# An antibody Fv against a bacterial stress-response A/B barrel protein

The starting design is an antibody Fv whose heavy chain (HC) and light chain (LC) loops rest on a mostly helical face of the target, a bacterial stress-response A/B barrel domain-containing protein.

Target: MFIHSVYFWLKPALSAQDHQTFLEGIASLTEIETVAHGYWGKPAATDRPIIEKGYSYGLVLVFKDQEAHDAYQVDPVHDLFRERCSPFWNRVTIFDTVQEA

Starting design: VH: QLQLQESGPGLVKPSETLTLTCTVSGGSINTWNSYWVWIRQPPGKGLEWIGHILYGGTPKYNPSLKSRVTVSVDTSKNQFSLKLNSVAATDTALYYCARQLVIKSSASIDIWGQGTLVTVSS VL: QSALTQPASVSGSPGQSITISCTGTSSDVGGLEFVSWYQQHPGKAPELMIYKVSKRPSGVSDRFSGSKSGNTASLTISGLQAEDEADYYCSSYLKGGLVVFGGGTKLTVL

Residues are numbered sequentially along each chain, not by an antibody scheme, and those without an HC or LC label belong to the target. Every structure and effect on binding described here is computed, not measured.

In CDR-H1, HC Trp32 lies across two target helices, while CDR-H2 sits against Glu83 and Arg84. CDR-H3 covers the nonpolar patch of Pro76, Val77 and Leu80 and reaches the loop residues Glu33 and Asp75. The light chain borders Pro76 with aromatic rings, and LC Lys52 forms a salt bridge with Glu33.

Each mutant is made from, and compared with, the incumbent, the best design so far.

## The light-chain rim and the acidic loops

The first mutant is LC Tyr93→Trp. The tyrosine, in CDR-L3, rests against Pro76 and Asp79 and hydrogen-bonds to the latter. Predicted binding is essentially unchanged, so the tyrosine stays. Tryptophan makes the same contacts, while HC Trp32 picks up Thr21 and the LC Gly97 backbone bonds to Asp79. Either aromatic hydrogen-bond donor seems to serve here.

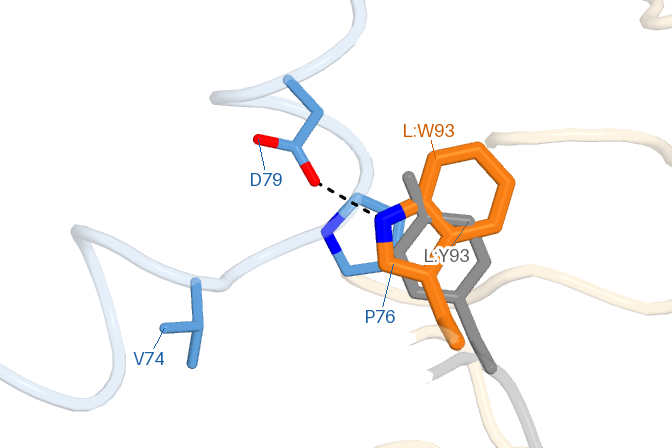
LC Tyr93→Trp beside Val74, Pro76 and Asp79, with the old side chain gray, the new one orange and target residues blue. Each close-up shows one of several predicted models, with close polar atoms joined by dashes; the text follows the consensus of the predictions, so the two can differ.

Next comes HC Trp32→Leu/HC Ser105→Tyr. The tryptophan touches Gly25, Ser28, Leu80 and Arg84, and the serine hydrogen-bonds to Asp75 and the backbone of Glu33. The pair is predicted to weaken binding. No reliable pose emerges, so contacts cannot show whether shrinking one side chain or enlarging the other is responsible.

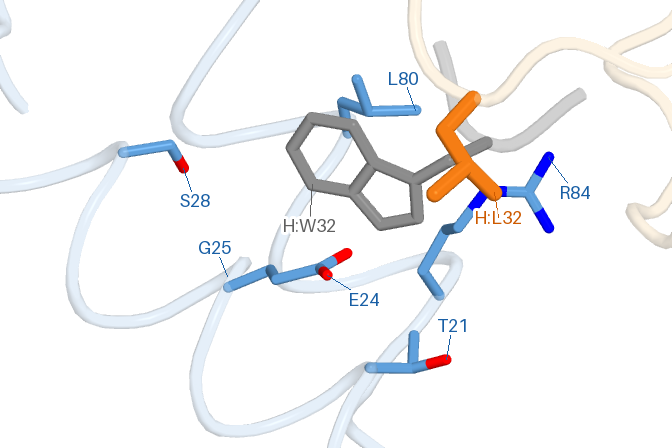
HC Trp32→Leu with target Thr21, Glu24, Gly25, Ser28, Leu80 and Arg84.

HC Ser105→Lys changes the serine alone, trading its bonds to Glu33 and Asp75 for a positive charge near those acids. This is predicted to weaken binding greatly, and the Fv can no longer be placed with confidence. The site probably needs a small hydroxyl at a precise distance, which a long side chain cannot imitate even with a complementary charge.

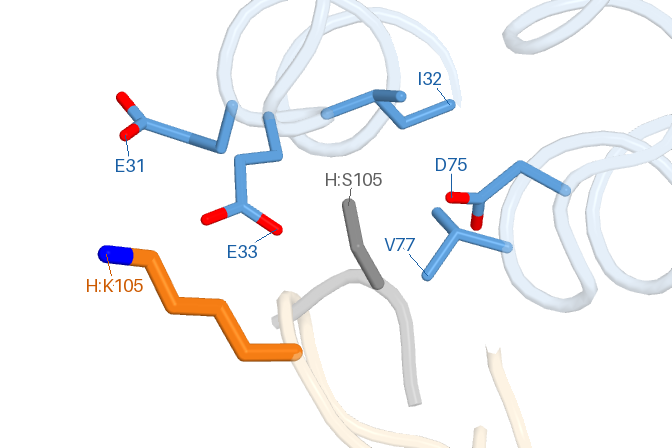
HC Ser105→Lys with target Glu31, Ile32, Glu33, Asp75 and Val77.

In HC Thr31→Ala/LC Phe34→Glu, the outgoing threonine bonds to Arg84 through its backbone, and the phenylalanine leans on Asp75 and Pro76. Binding is predicted to stay about level, and neither substitution is kept. Alanine preserves the backbone bond, and glutamate still meets Pro76. Its charge now lies near Asp75, and the contacts do not explain why no net penalty appears.

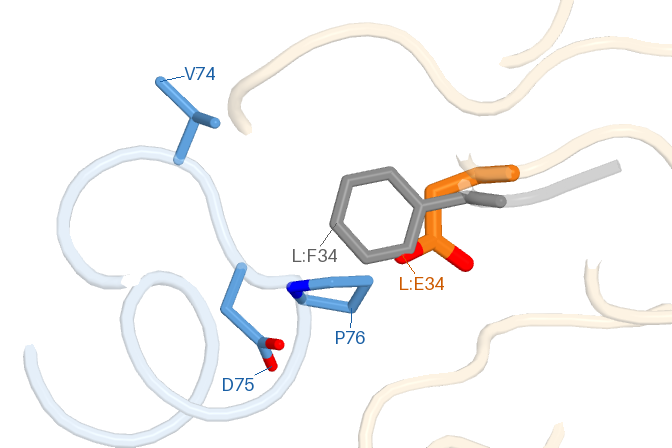
LC Phe34→Glu beside target Val74, Asp75 and Pro76.

## CDR-H1 and CDR-L1 against the helices

HC Trp32→Tyr puts a smaller aromatic ring where the indole spans Gly25, Ser28, Leu80 and Arg84. It is predicted to strengthen binding, and this mutant becomes the incumbent. Tyrosine gives up Ser28, keeps the other partners and adds Thr21 and Glu24. In this model it also hydrogen-bonds to the backbone of Phe81. The narrower ring with its polar tip may fit better between the helices.

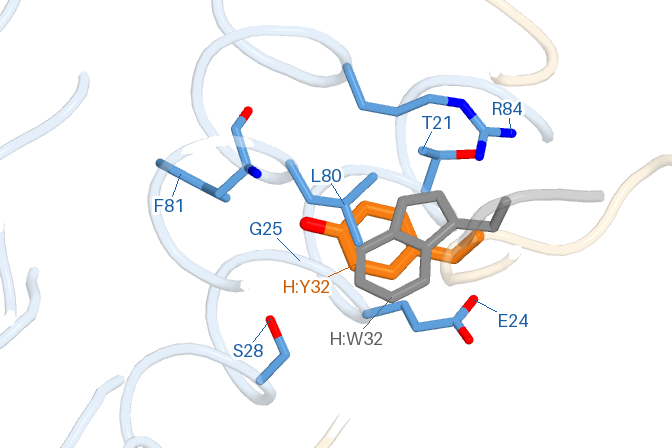
HC Trp32→Tyr among target Thr21, Glu24, Gly25, Ser28, Leu80, Phe81 and Arg84.

HC Asn30→Ser/LC Phe34→Tyr replaces an asparagine that hydrogen-bonds to Arg84 and a ring that lies on Pro76. Together they are predicted to strengthen binding, and both are carried forward. Serine only grazes Arg84, the HC Thr31 backbone loses its bond to that arginine, and the new tyrosine stays on Pro76. These contacts do not account for the gain, and neither substitution can be credited alone.

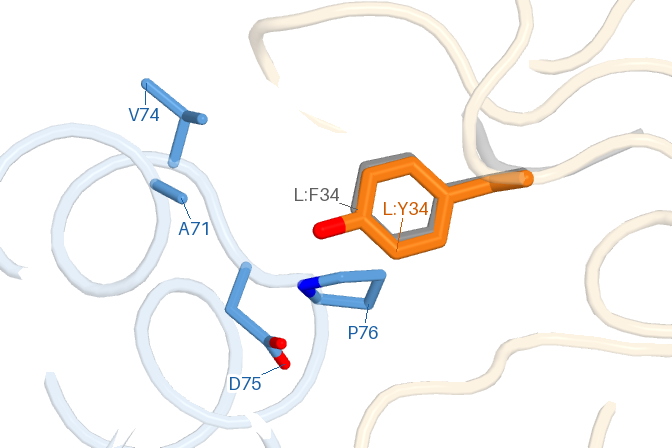
LC Phe34→Tyr near target Ala71, Val74, Asp75 and Pro76.

HC Tyr32→Glu exchanges the ring contacting Thr21, Glu24, Gly25, Leu80 and Arg84 for a carboxylate. Predicted binding weakens sharply. Glutamate retains packing only with Arg84 and sits close to Glu24, while HC Tyr55 loses its hold on Arg84. Lost aromatic surface and repulsion between the acids probably outweigh any attraction to the arginine.

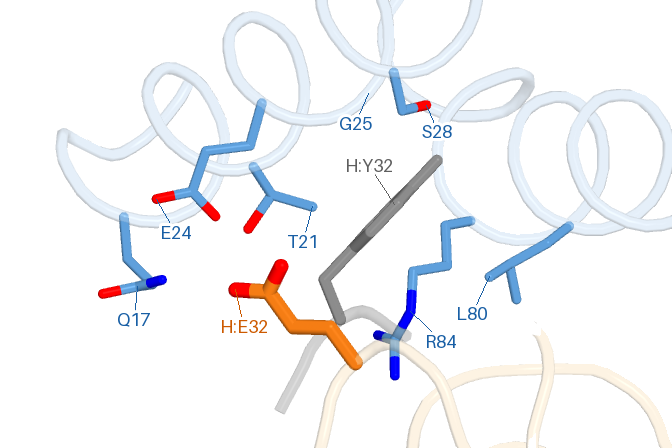
HC Tyr32→Glu with target residues including Thr21, Glu24, Gly25, Leu80 and Arg84.

## Around Leu80 and Arg84

HC Tyr55→Gln/HC Gly56→Tyr moves an aromatic ring one place along CDR-H2. The original tyrosine lies against Arg84 and bonds to it through the backbone, whereas the glycine is at the fringe of Glu83 and Arg84. The mutant is predicted to weaken binding. Glutamine scarcely reaches Arg84, and the new tyrosine finds no stable partner. The backbones of HC Thr31 and HC Tyr32 gain bonds to Arg84, but that of HC Thr58 loses its bond to Glu83. Removing the ring from the arginine is one plausible cost, and replacing a flexible glycine is another.

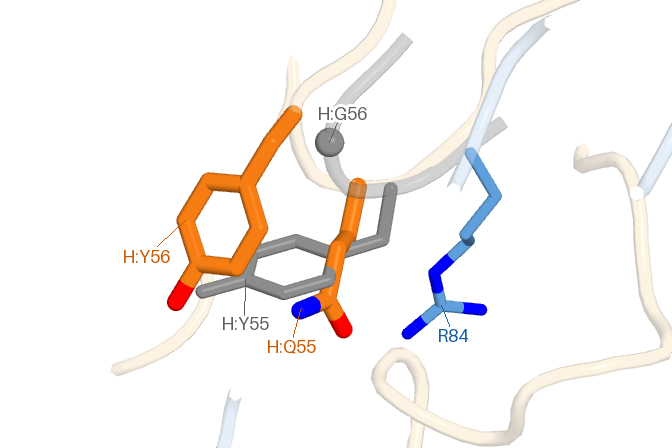
HC Tyr55→Gln/HC Gly56→Tyr with target Arg84.

HC Val102→Phe enlarges the CDR-H3 residue that covers Pro76, Val77 and Leu80. Weaker binding is predicted. Phenylalanine keeps Pro76 and Leu80 but loses Val77, and HC Tyr55 no longer packs against Arg84. The compact, branched valine probably matches this patch better, so added hydrophobic bulk need not add contact.

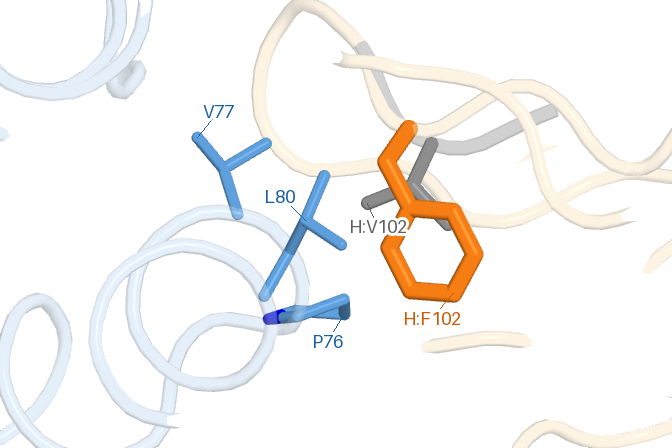
HC Val102→Phe at target Pro76, Val77 and Leu80.

HC Leu54→Tyr alters a side chain nestled against Leu80, Glu83 and Arg84. The substitution is predicted to weaken binding. Tyrosine still touches Glu83 and Arg84 and adds a hydrogen bond to the Glu83 backbone, but it leaves Leu80. The backbone bonds from HC Tyr55 to Arg84 and from HC Thr58 to Glu83 also disappear, suggesting that the longer ring shifts the loop.

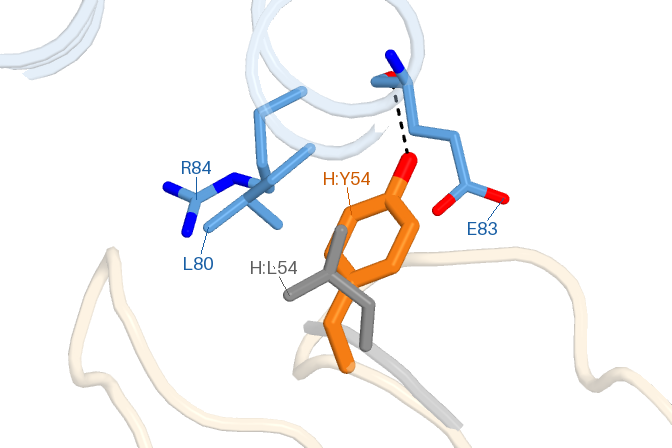
HC Leu54→Tyr at target Leu80, Glu83 and Arg84.

## CDR-H3 and CDR-L3 from Glu33 to Asp79

HC Ser105→Met/HC Ser106→Ile makes two neighbours hydrophobic. The first serine touches Glu33 and bonds to its backbone and to Asp75, while the second only brushes Pro76. The prediction is for much weaker binding, with no dependable pose. Methionine cannot replace the hydroxyl's bonds, which is a likely cause, although the isoleucine may contribute.

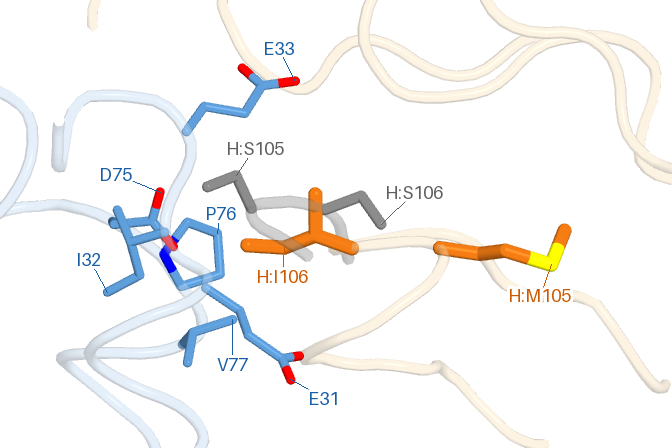
HC Ser105→Met/HC Ser106→Ile laid onto the earlier design's pose, with target residues including Glu33, Asp75 and Pro76.

HC Ser105→Lys/LC Gly97→His replaces the same serine at Glu33 and Asp75, along with a glycine in marginal contact with Asp79. This combination is predicted to weaken binding severely. Histidine packs and hydrogen-bonds with Asp79, HC Lys104 reaches Glu31, and LC Tyr34 bonds to Asp75. However, the new lysine has no lasting contact, and a salt bridge from LC Lys55 to Glu33 is lost. Given its effect alone, the lysine substitution is the likely cause.

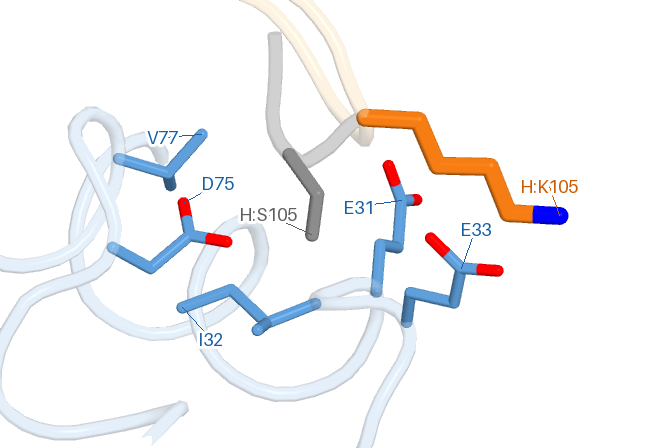
HC Ser105→Lys, from the double mutant, with target Glu31, Ile32, Glu33, Asp75 and Val77.

## The Arg84 and Glu33 ends of the site

HC Gly57→Thr adds a side chain where CDR-H2 makes only glancing contact with Glu83. It is predicted to strengthen binding and joins the incumbent. Threonine lies against both Glu83 and Arg84. The HC Thr31 and HC Tyr32 backbones regain bonds to Arg84, although HC Thr58 loses its bond to Glu83. A small polar side chain seems to fill spare room and may steady the arginine against CDR-H1.

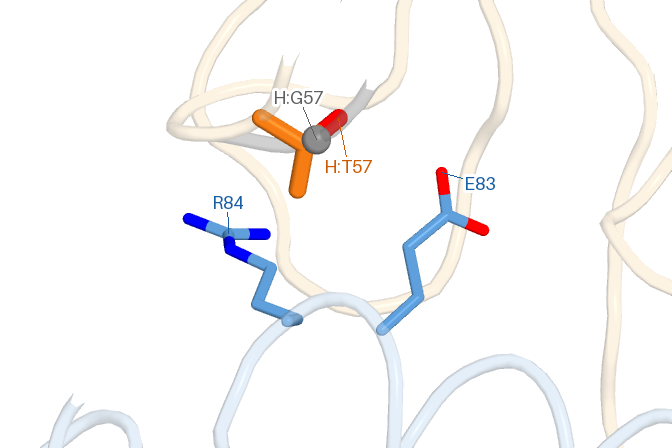
HC Gly57→Thr beside target Glu83 and Arg84.

HC Ser105→Thr keeps a hydroxyl at the position that bonds to Glu33 and Asp75, and adds a methyl group. A large weakening of binding is predicted. Threonine makes no consistent target contact, and although LC Tyr34 gains a bond to Asp75, the backbones of HC residues 30 to 32 all release Arg84. The site appears too tight even for a branch, and a local misfit may displace the whole Fv.

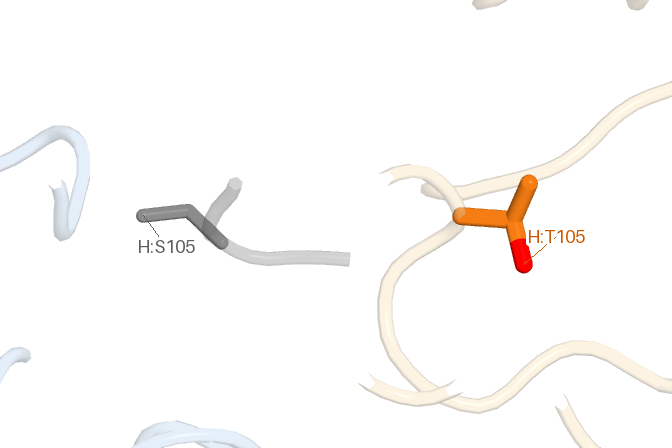
HC Ser105→Thr, with the earlier binder laid onto the mutant's pose and no target residue drawn.

In HC Ser30→Arg/LC Lys52→His, the serine being replaced bonds to Arg84 through its backbone, and the lysine pairs with Glu33. Predicted binding hardly moves, and the incumbent stands. The new arginine hydrogen-bonds to Gln17, histidine keeps only faint contact with Glu33, and HC Thr31 loses its backbone bond to Arg84. Gains and losses may cancel, or these peripheral contacts may matter little.

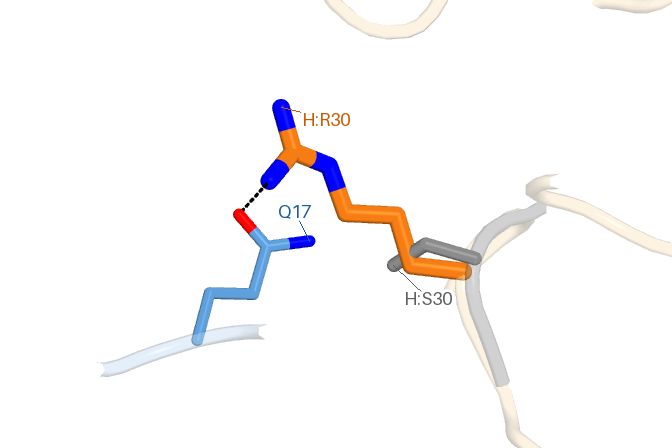
HC Ser30→Arg with target Gln17.

HC Thr57→Ile makes the residue lying on Glu83 and Arg84 larger and nonpolar. This is predicted to weaken binding. Isoleucine touches only Glu83, and Arg84 also loses its bond to the HC Ser30 backbone and its packing with HC Tyr55. Both side chains are branched, so threonine's advantage probably lies in its size or polarity.

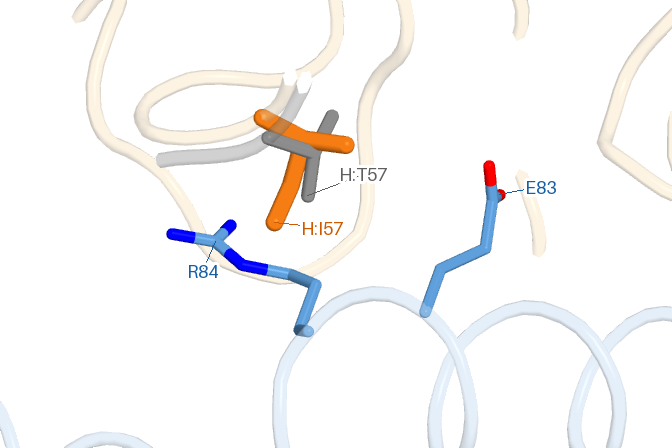
HC Thr57→Ile beside target Glu83 and Arg84.

HC Lys60→Tyr/HC Ile103→Trp brings in two aromatics, replacing a lysine salt-bridged to Glu83 and an isoleucine that just reaches Val77. Binding is predicted to weaken drastically, and the pose is too uncertain to read. The lost charge pair, crowding in CDR-H3, or both could be responsible.

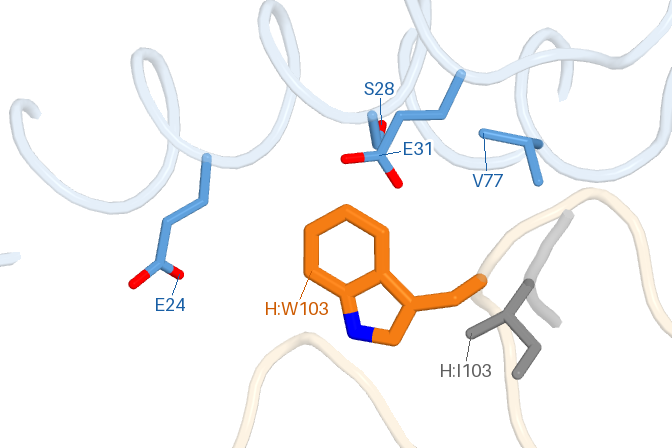
HC Ile103→Trp with target Glu24, Ser28, Glu31 and Val77.

## The interface as a whole

The best design carries HC Asn30→Ser/HC Trp32→Tyr/HC Gly57→Thr/LC Phe34→Tyr. Together these are predicted to strengthen binding greatly over the start, and the interface is modelled with confidence.

Final design: VH: QLQLQESGPGLVKPSETLTLTCTVSGGSISTYNSYWVWIRQPPGKGLEWIGHILYGTTPKYNPSLKSRVTVSVDTSKNQFSLKLNSVAATDTALYYCARQLVIKSSASIDIWGQGTLVTVSS VL: QSALTQPASVSGSPGQSITISCTGTSSDVGGLEYVSWYQQHPGKAPELMIYKVSKRPSGVSDRFSGSKSGNTASLTISGLQAEDEADYYCSSYLKGGLVVFGGGTKLTVL

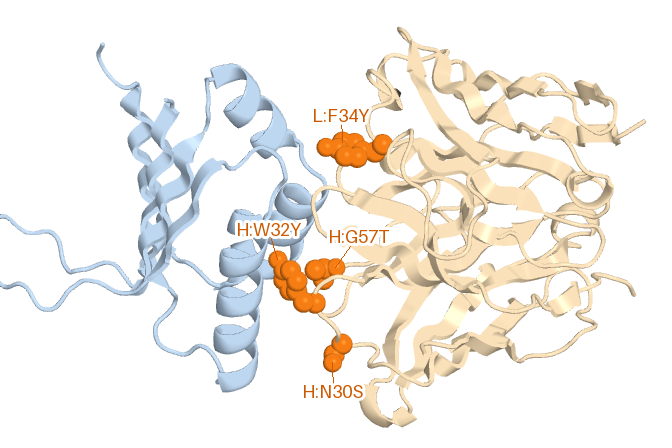
The final complex, with the target pale blue, the binder pale orange and side chains that differ from the start as orange spheres.

Along the helices, the predictions favor tyrosine at HC 32, reaching from Thr21 and Glu24 across to Leu80 and Arg84. They also favor enclosing Glu83 and Arg84 with the CDR-H1 backbone, HC Leu54, HC Tyr55 and a small polar threonine at HC 57, with HC Tyr35 and HC Lys60 as polar partners for Glu83. The patch of Pro76, Val77 and Leu80 suits a compact valine at HC 102. The strictest preference is for serine at HC 105, bonded to Asp75 and the Glu33 backbone. The light-chain rim appears more tolerant, accepting tyrosine or tryptophan at LC 93, while the gain with LC Tyr34 is seen only alongside HC Ser30.

The predictions argue against an acid at HC 32, aromatic bulk at HC 54 or HC 102, isoleucine at HC 57, and anything larger than serine at HC 105, even when its charge complements the target.